The target was a DNA-binding protein, or possibly one domain of it. Its binding site combined acidic residues on helices with a loop that offered leucine and proline side chains and exposed backbone. Every structure and every effect on binding described here was predicted by computation, and none was measured at the bench.

The target sequence: MTASEDGIERRLAAVADGTADRDAVDRWAGELLRDDAREWDEVSVWALDLLHGIDLRPGPGEPYLHDAEQVRGWLAEYRHRRAQGGGETGQRGSGGGAGRSRRT

The starting design, a 75-residue minibinder: PLLEEIRELLEENREELKEMAKEDGGSAAYTAIQLLKNNGIDFSEISAEDIIAIGKELGIDFDEDKVYYLHRKQQ

The two are predicted to dock like this:
């Protein structure tokens, strides 16, 4: 798992825990999405897009659009999708890892 | 024609959107996009830049990054 993939997981977890500064997480995700020198895989783009809206409120003074339980669901999905592609000692038995190219 | 419809919708809500944007330009962007969506605007036919430009004409300080973000999420 790359440093960026770890950074995404840590921020999803911190938001779900209520310990993150959501404004900072939003700025961080936006900077990564605007970085033209990077190519992101599908899972990273999906998660960064979620984080780059995490500070949204429907109106001033109202609760965040996305509550902690929703973010916890996103974290679980992120972990699931990474485990499908990441198994890093690679000892899972035969699997037809789908040699999927990126869909466009 | 479509831009005129959008301008009218935003203008009808101008004071609310202006006040909201003073406090949080992202909330104003969210509210504007929900308003347009609820009125059947087809986001494939307009750009985030169109929304931002109309906001500037009306004095609504949308958070521009949030308009781009929210526009992408509509498609």

At the outset, binder Met20, Glu23, Ser27, Tyr30 and Thr31, on helices 1 and 2, gathered around the target loop from Arg57 to Pro60. Binder helix 4 lay against target Asp49, His52, Gly53 and Leu56, and formed salt bridges with Asp26, Arg34 and Asp55. Each round of mutation was applied to the binder, always to the best design so far.

The first design, p.Tyr30Met in helix 2, was strongly disfavored by the calculation. The tyrosine had rested on target Pro58 and Leu65, and with methionine the binder could not be placed reliably. A flexible chain was probably a poor substitute for a broad ring spanning those residues.

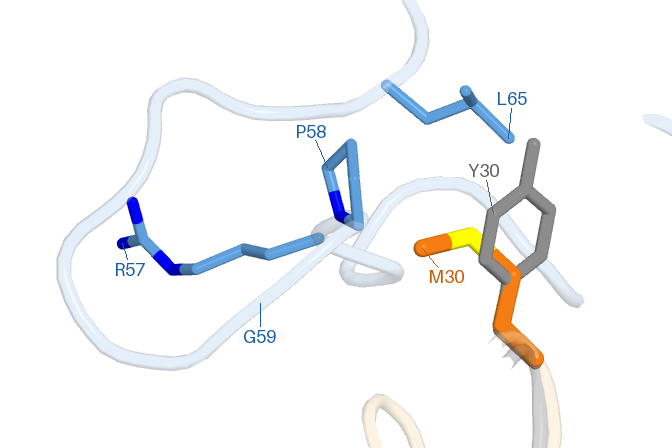
The p.Tyr30Met variant is laid onto the earlier pose, with the old side chain gray, the new one orange, and target Arg57, Pro58, Gly59 and Leu65 blue. Here and below, any dashes link polar atoms that lie close in one sampled model; the text follows the consensus of the predictions, so the two can differ.

With p.Ser27Asn, one turn earlier in that helix, the modelled interface deteriorated sharply. Serine had hydrogen-bonded to the backbone of target Arg57 and fitted against Gly59 and Pro60. Asparagine can form hydrogen bonds too, yet no dependable arrangement emerged, perhaps because there was little room so close to the loop.

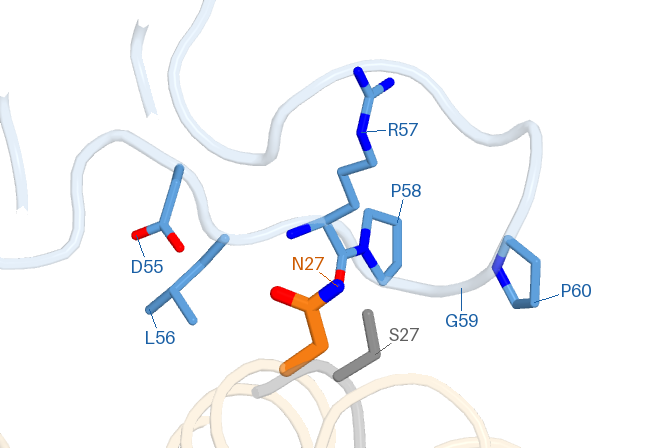
The p.Ser27Asn mutation is shown beside the target loop from Asp55 to Pro60.

The combination of p.Ser27Phe, p.Tyr30Phe and p.Arg72Ile was heavily disfavored. It put a ring where serine had met the target backbone, removed the hydroxyl from the ring on target Pro58, and replaced a helix 4 arginine that only grazed target Asp49 and His52. The binder's position became uncertain, and no single mutation could be blamed.

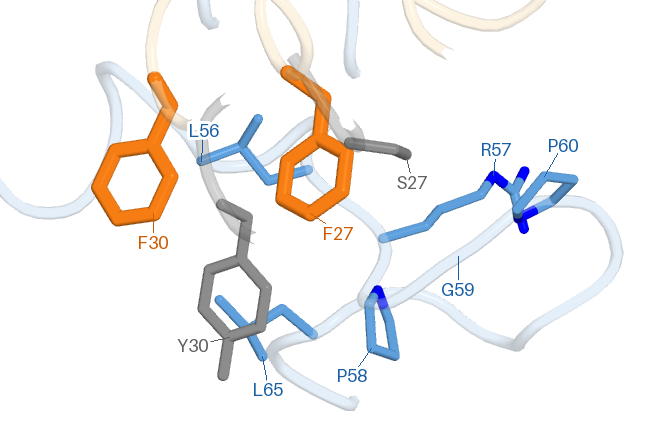
The p.Ser27Phe and p.Tyr30Phe mutations appear with target Leu56 through Pro60 and Leu65.

The calculation disfavored p.Ser27Met. Methionine lacked the hydroxyl that serine could offer to target Arg57, and the complex had no well-defined geometry. Crowding was again plausible, although this longer side chain cost less than asparagine, so size alone did not set the penalty.

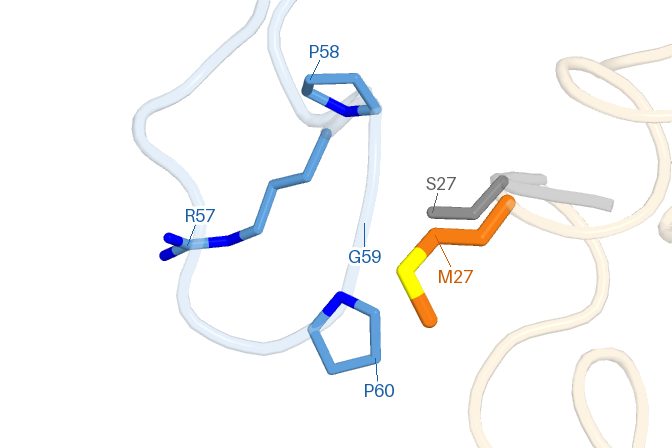
The p.Ser27Met mutation is shown with target Arg57, Pro58, Gly59 and Pro60.

With p.Gln74Asn, near the end of helix 4, the modelled interface improved, and this became the best design so far. Neither amide made a lasting contact with the target, so the contacts at this position did not explain the gain.

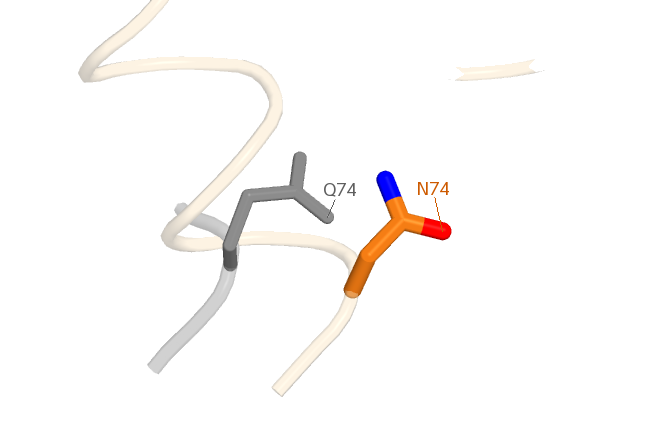
The p.Gln74Asn mutation is shown with no target residue close enough to draw.

On that background, p.Asp65Tyr in helix 4 was strongly disfavored. The binder aspartate, originally paired with target Arg34, lay against target His52 in the best design so far. Tyrosine left the docking unresolved, which could have reflected either its bulk or the lost negative charge.

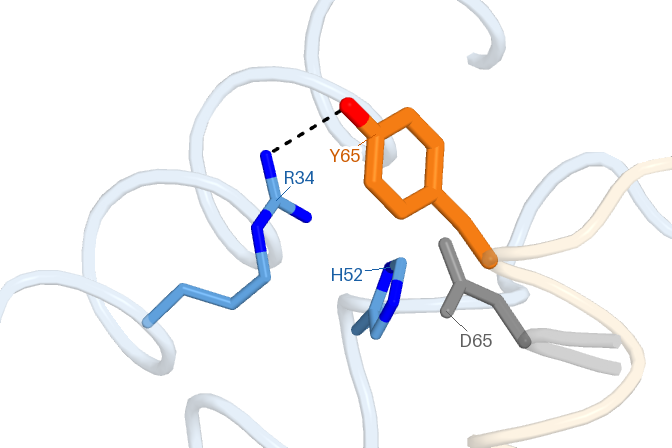
The p.Asp65Tyr mutation appears with target Arg34 and His52.

A design carrying p.Glu23Trp, p.Ser27Tyr and p.Lys66Glu made the modelled interface deteriorate greatly. Binder Glu23 and Ser27 had both touched target Pro60, while Lys66 had formed salt bridges with target Asp26 and Asp55. No trustworthy placement remained. Glutamate would be expected to repel those aspartates, but the two new aromatic side chains could also have contributed.

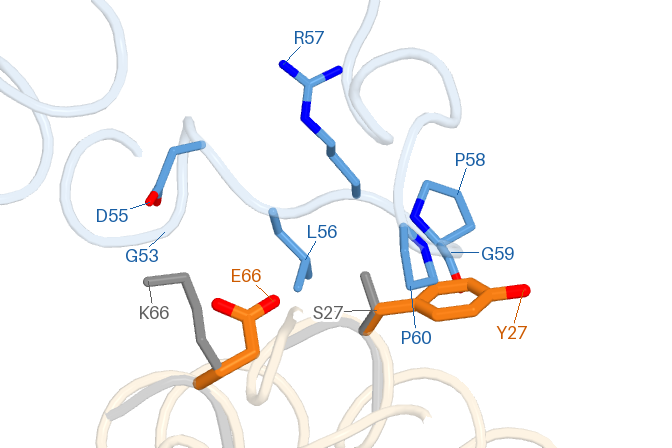
The variant is laid onto the earlier pose, showing p.Ser27Tyr and p.Lys66Glu with target Gly53 and Asp55 through Pro60.

In helix 4, p.Tyr69Arg was disfavored by a wide margin. The tyrosine had covered target Leu50, His52, Gly53 and Leu56 and hydrogen-bonded to His66. With arginine the prediction did not settle on a binding mode, suggesting that a long, charged side chain suited this partly nonpolar patch poorly.

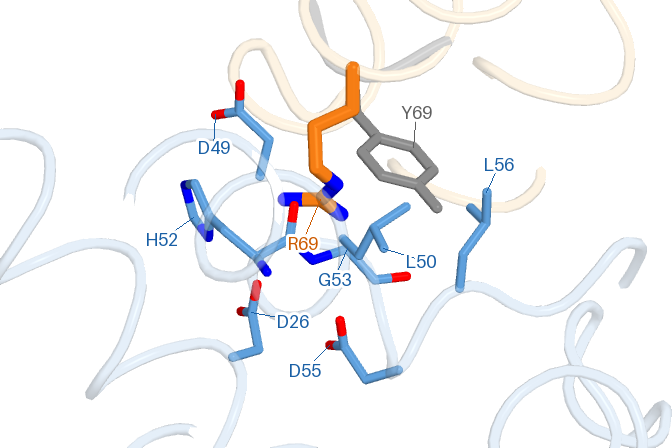
The p.Tyr69Arg variant is laid onto the earlier pose, near target residues including Leu50, His52, Gly53 and Leu56.

The modelled interface deteriorated with p.Leu2Glu, at the start of helix 1. Neither residue kept in contact with the target, although the hydrogen bond from binder Tyr69 to target His66 disappeared. Any effect was presumably indirect, perhaps through the packing of the binder's own helices.

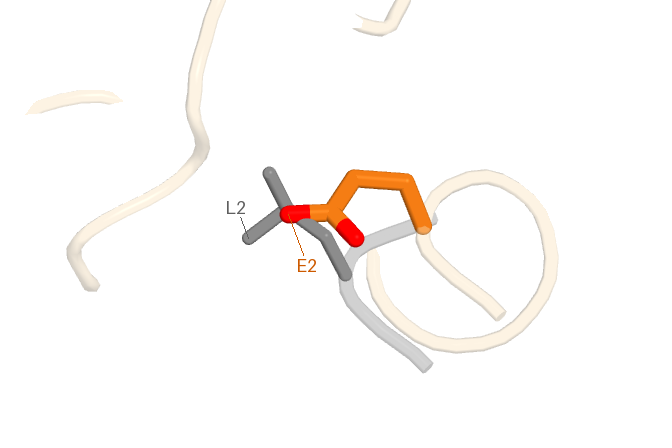
The p.Leu2Glu mutation is shown with no target residue in drawing range.

The next design, p.Leu70Tyr in helix 4, was strongly disfavored by the calculation. Leucine had made a hydrophobic contact with target Leu56, and with tyrosine the binder found no convincing position. The larger, rigid ring may not have fitted where the two leucines had met.

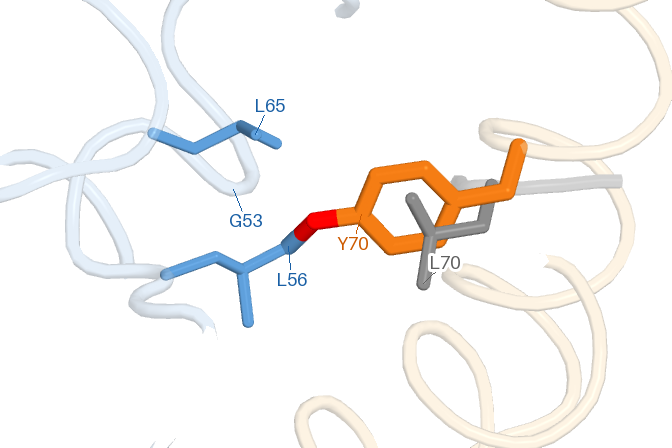
The p.Leu70Tyr mutation appears with target Gly53, Leu56 and Leu65.

At the same position, p.Leu70Arg caused a steep deterioration in the modelled interface. A charged residue replaced the nonpolar partner of target Leu56, and the docking was again uncertain. Together, the two substitutions suggested a need for a hydrophobic side chain of moderate size.

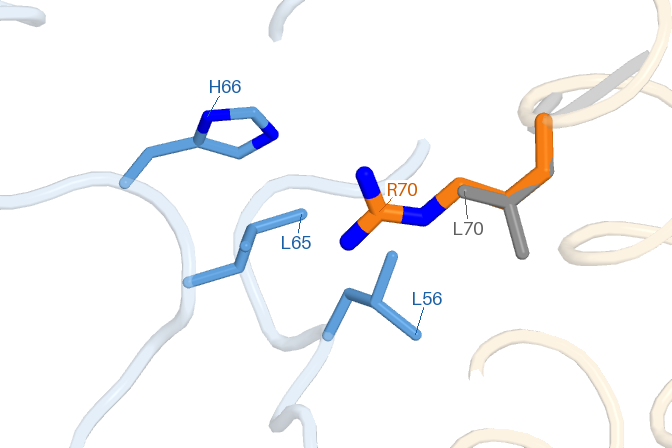
The p.Leu70Arg variant is laid onto the earlier pose beside target Leu56, Leu65 and His66.

In the loop between binder helices 1 and 2, p.Asp24Glu was disfavored. Aspartate had only brushed target Arg57 and Pro60, whereas the longer glutamate formed a salt bridge with Arg57. That added contact did not explain the decline, though an exposed salt bridge often fails to repay the cost of shedding water and ordering flexible side chains.

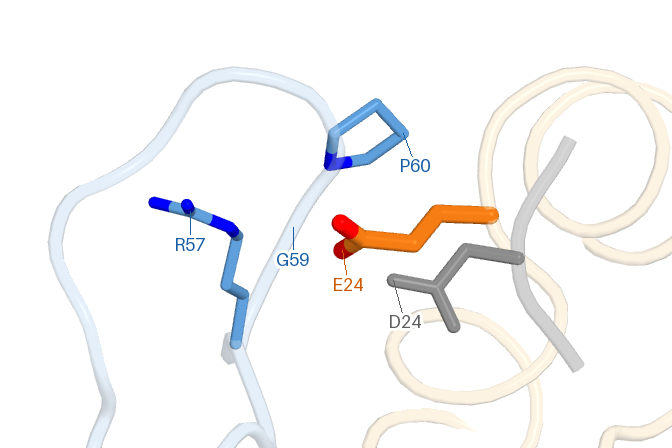
The p.Asp24Glu mutation is shown with target Arg57, Gly59 and Pro60.

With p.Tyr69Thr, the modelled interface deteriorated. Threonine touched and hydrogen-bonded to target His52 but gave up the tyrosine's contacts with Leu50, Gly53, Leu56 and His66. One turn along, binder Lys73 gained hydrogen bonds to the backbone of target Asp49 and His52. These apparently did not compensate for having a small, polar residue on this patch.

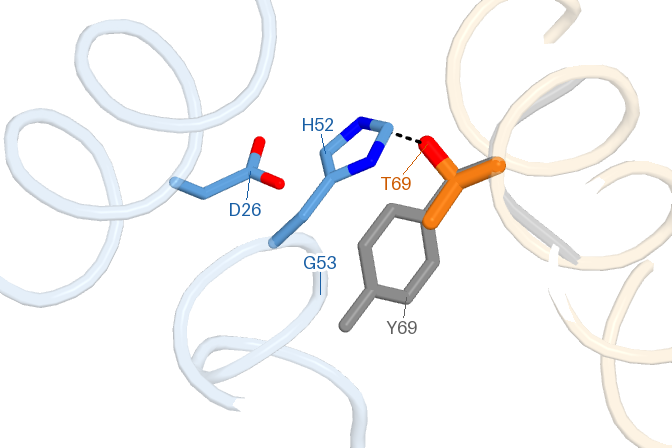
The old binder is laid onto the new pose to show p.Tyr69Thr with target Asp26, His52 and Gly53.

The calculation favored p.Tyr69Leu, which joined Asn74 in the best design so far. Of the tyrosine's partners, leucine kept only target His52. Binder Lys73 again bonded to the backbone of target Asp49 and His52, and binder Thr31 recovered a bond to the Pro58 backbone seen at the start, while binder Ser27 lost touch with Pro60. Since the Lys73 bonds had also appeared with threonine, they could not be the whole explanation. A medium-sized nonpolar side chain may have seated the helix better than either the ring or the small alcohol.

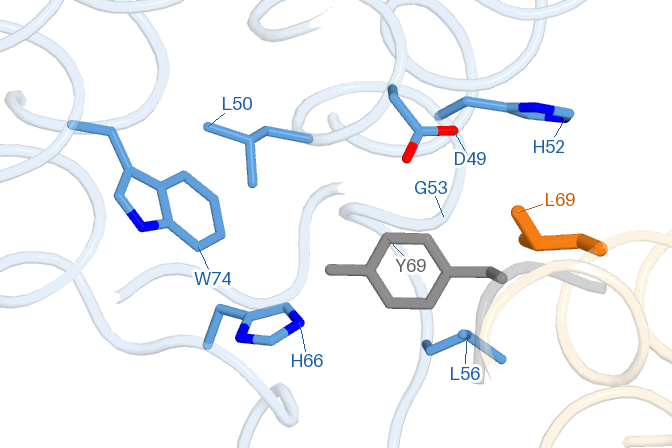
The p.Tyr69Leu mutation appears among target residues including Asp49, Leu50, His52, Gly53, Leu56 and His66.

Together, p.Glu5Ile, p.Ser27Ala and p.Thr31Asn improved the modelled interface, and all three were carried forward. Position 5, in helix 1, had no persistent target contact before or after. Ala27 stayed against target Gly59 without serine's bond to Arg57, and Asn31 preserved the bond to the Pro58 backbone. The credit could not be divided, but the serine's hydrogen bond was dispensable in this setting, which suggested that smallness mattered more at position 27.

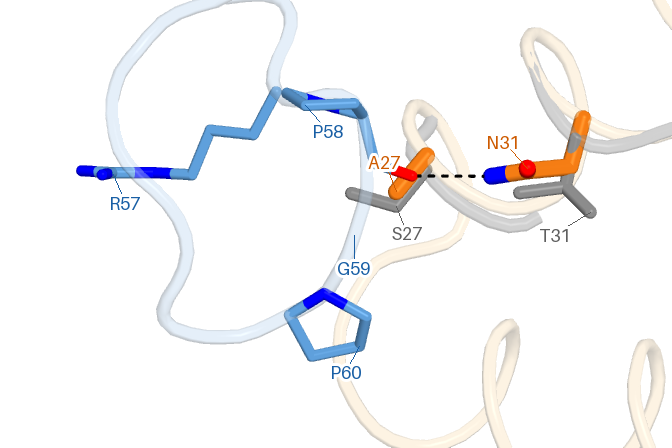
The p.Ser27Ala and p.Thr31Asn mutations are shown along target Arg57, Pro58, Gly59 and Pro60.

Back in helix 2, p.Tyr30Val was heavily disfavored. Valine retained the contact with target Leu65 and picked up Leu56, but lost Pro58. Aromatic rings stack well against proline, and losing that pairing would fit both this result and the earlier one with methionine.

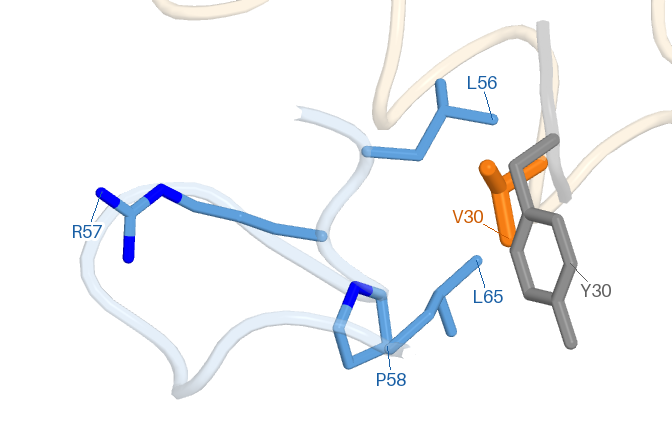
The p.Tyr30Val mutation appears with target Leu56, Arg57, Pro58 and Leu65.

A design combining p.Ala27Ser, p.Lys73Leu and p.Asn74Gln was disfavored by the calculation. Serine restored its bond to target Arg57, and position 74 still had no stable partner. Leu73 lay against target Asp49 but could not make lysine's bonds to the backbone of Asp49 and His52. Elsewhere, binder Asp65 gained a salt bridge with target Arg34, binder Lys66 bonded to the His52 backbone, and binder Asp24 lost contact with Pro60. Removing the lysine was a plausible cause of the decline, but it was never tested alone.

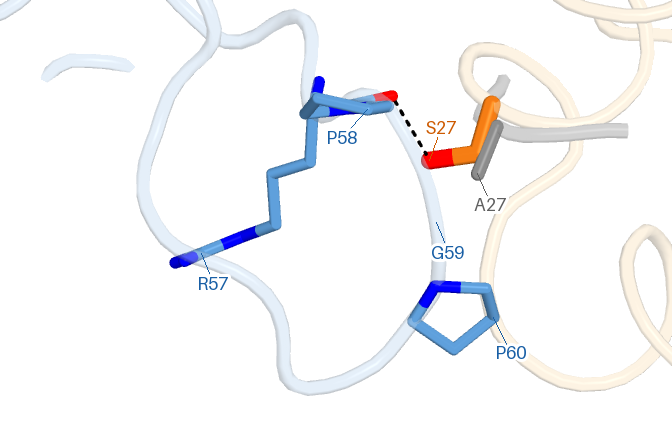
The p.Ala27Ser mutation is shown with target Arg57, Pro58, Gly59 and Pro60.

The best design overall therefore carried p.Glu5Ile, p.Ser27Ala, p.Thr31Asn, p.Tyr69Leu and p.Gln74Asn. The calculation favored it strongly over the start, and its interface was predicted with confidence.

Its sequence: PLLEIIRELLEENREELKEMAKEDGGAAAYNAIQLLKNNGIDFSEISAEDIIAIGKELGIDFDEDKVYLLHRKNQ

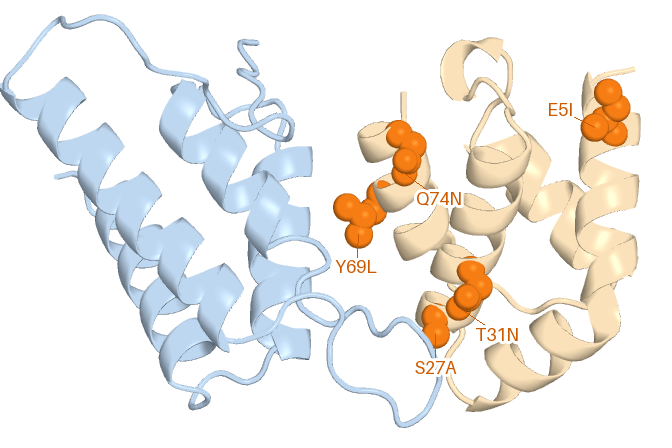
The whole final complex is shown with the target pale blue, the binder pale orange, and the side chains that differ from the start as orange spheres.

Along the target's Arg57 to Pro60 loop, the predictions favored a close fit: a small residue such as alanine at binder position 27, tyrosine at 30 across target Pro58 and Leu65, and a hydrogen-bond donor at 31 for the Pro58 backbone. Binder Met20, Glu23 and Asp24 completed the surface around target Pro60.

On helix 4, they favored leucines at 69 and 70 against target His52 and Leu56, flanked by positive charges. Binder Lys66 paired with target Asp26 and Asp55, Arg72 paired with target Asp49, and Lys73 reached the backbone of target Asp49 and His52, although none of these basic residues was mutated on its own. The changes to avoid, as far as the predictions went, were larger side chains at 27, loss of the ring at 30, tyrosine at 65 or 70, arginine at 69 or 70, and threonine at 69. An extra salt bridge or hydrogen bond was no guarantee of better predicted binding.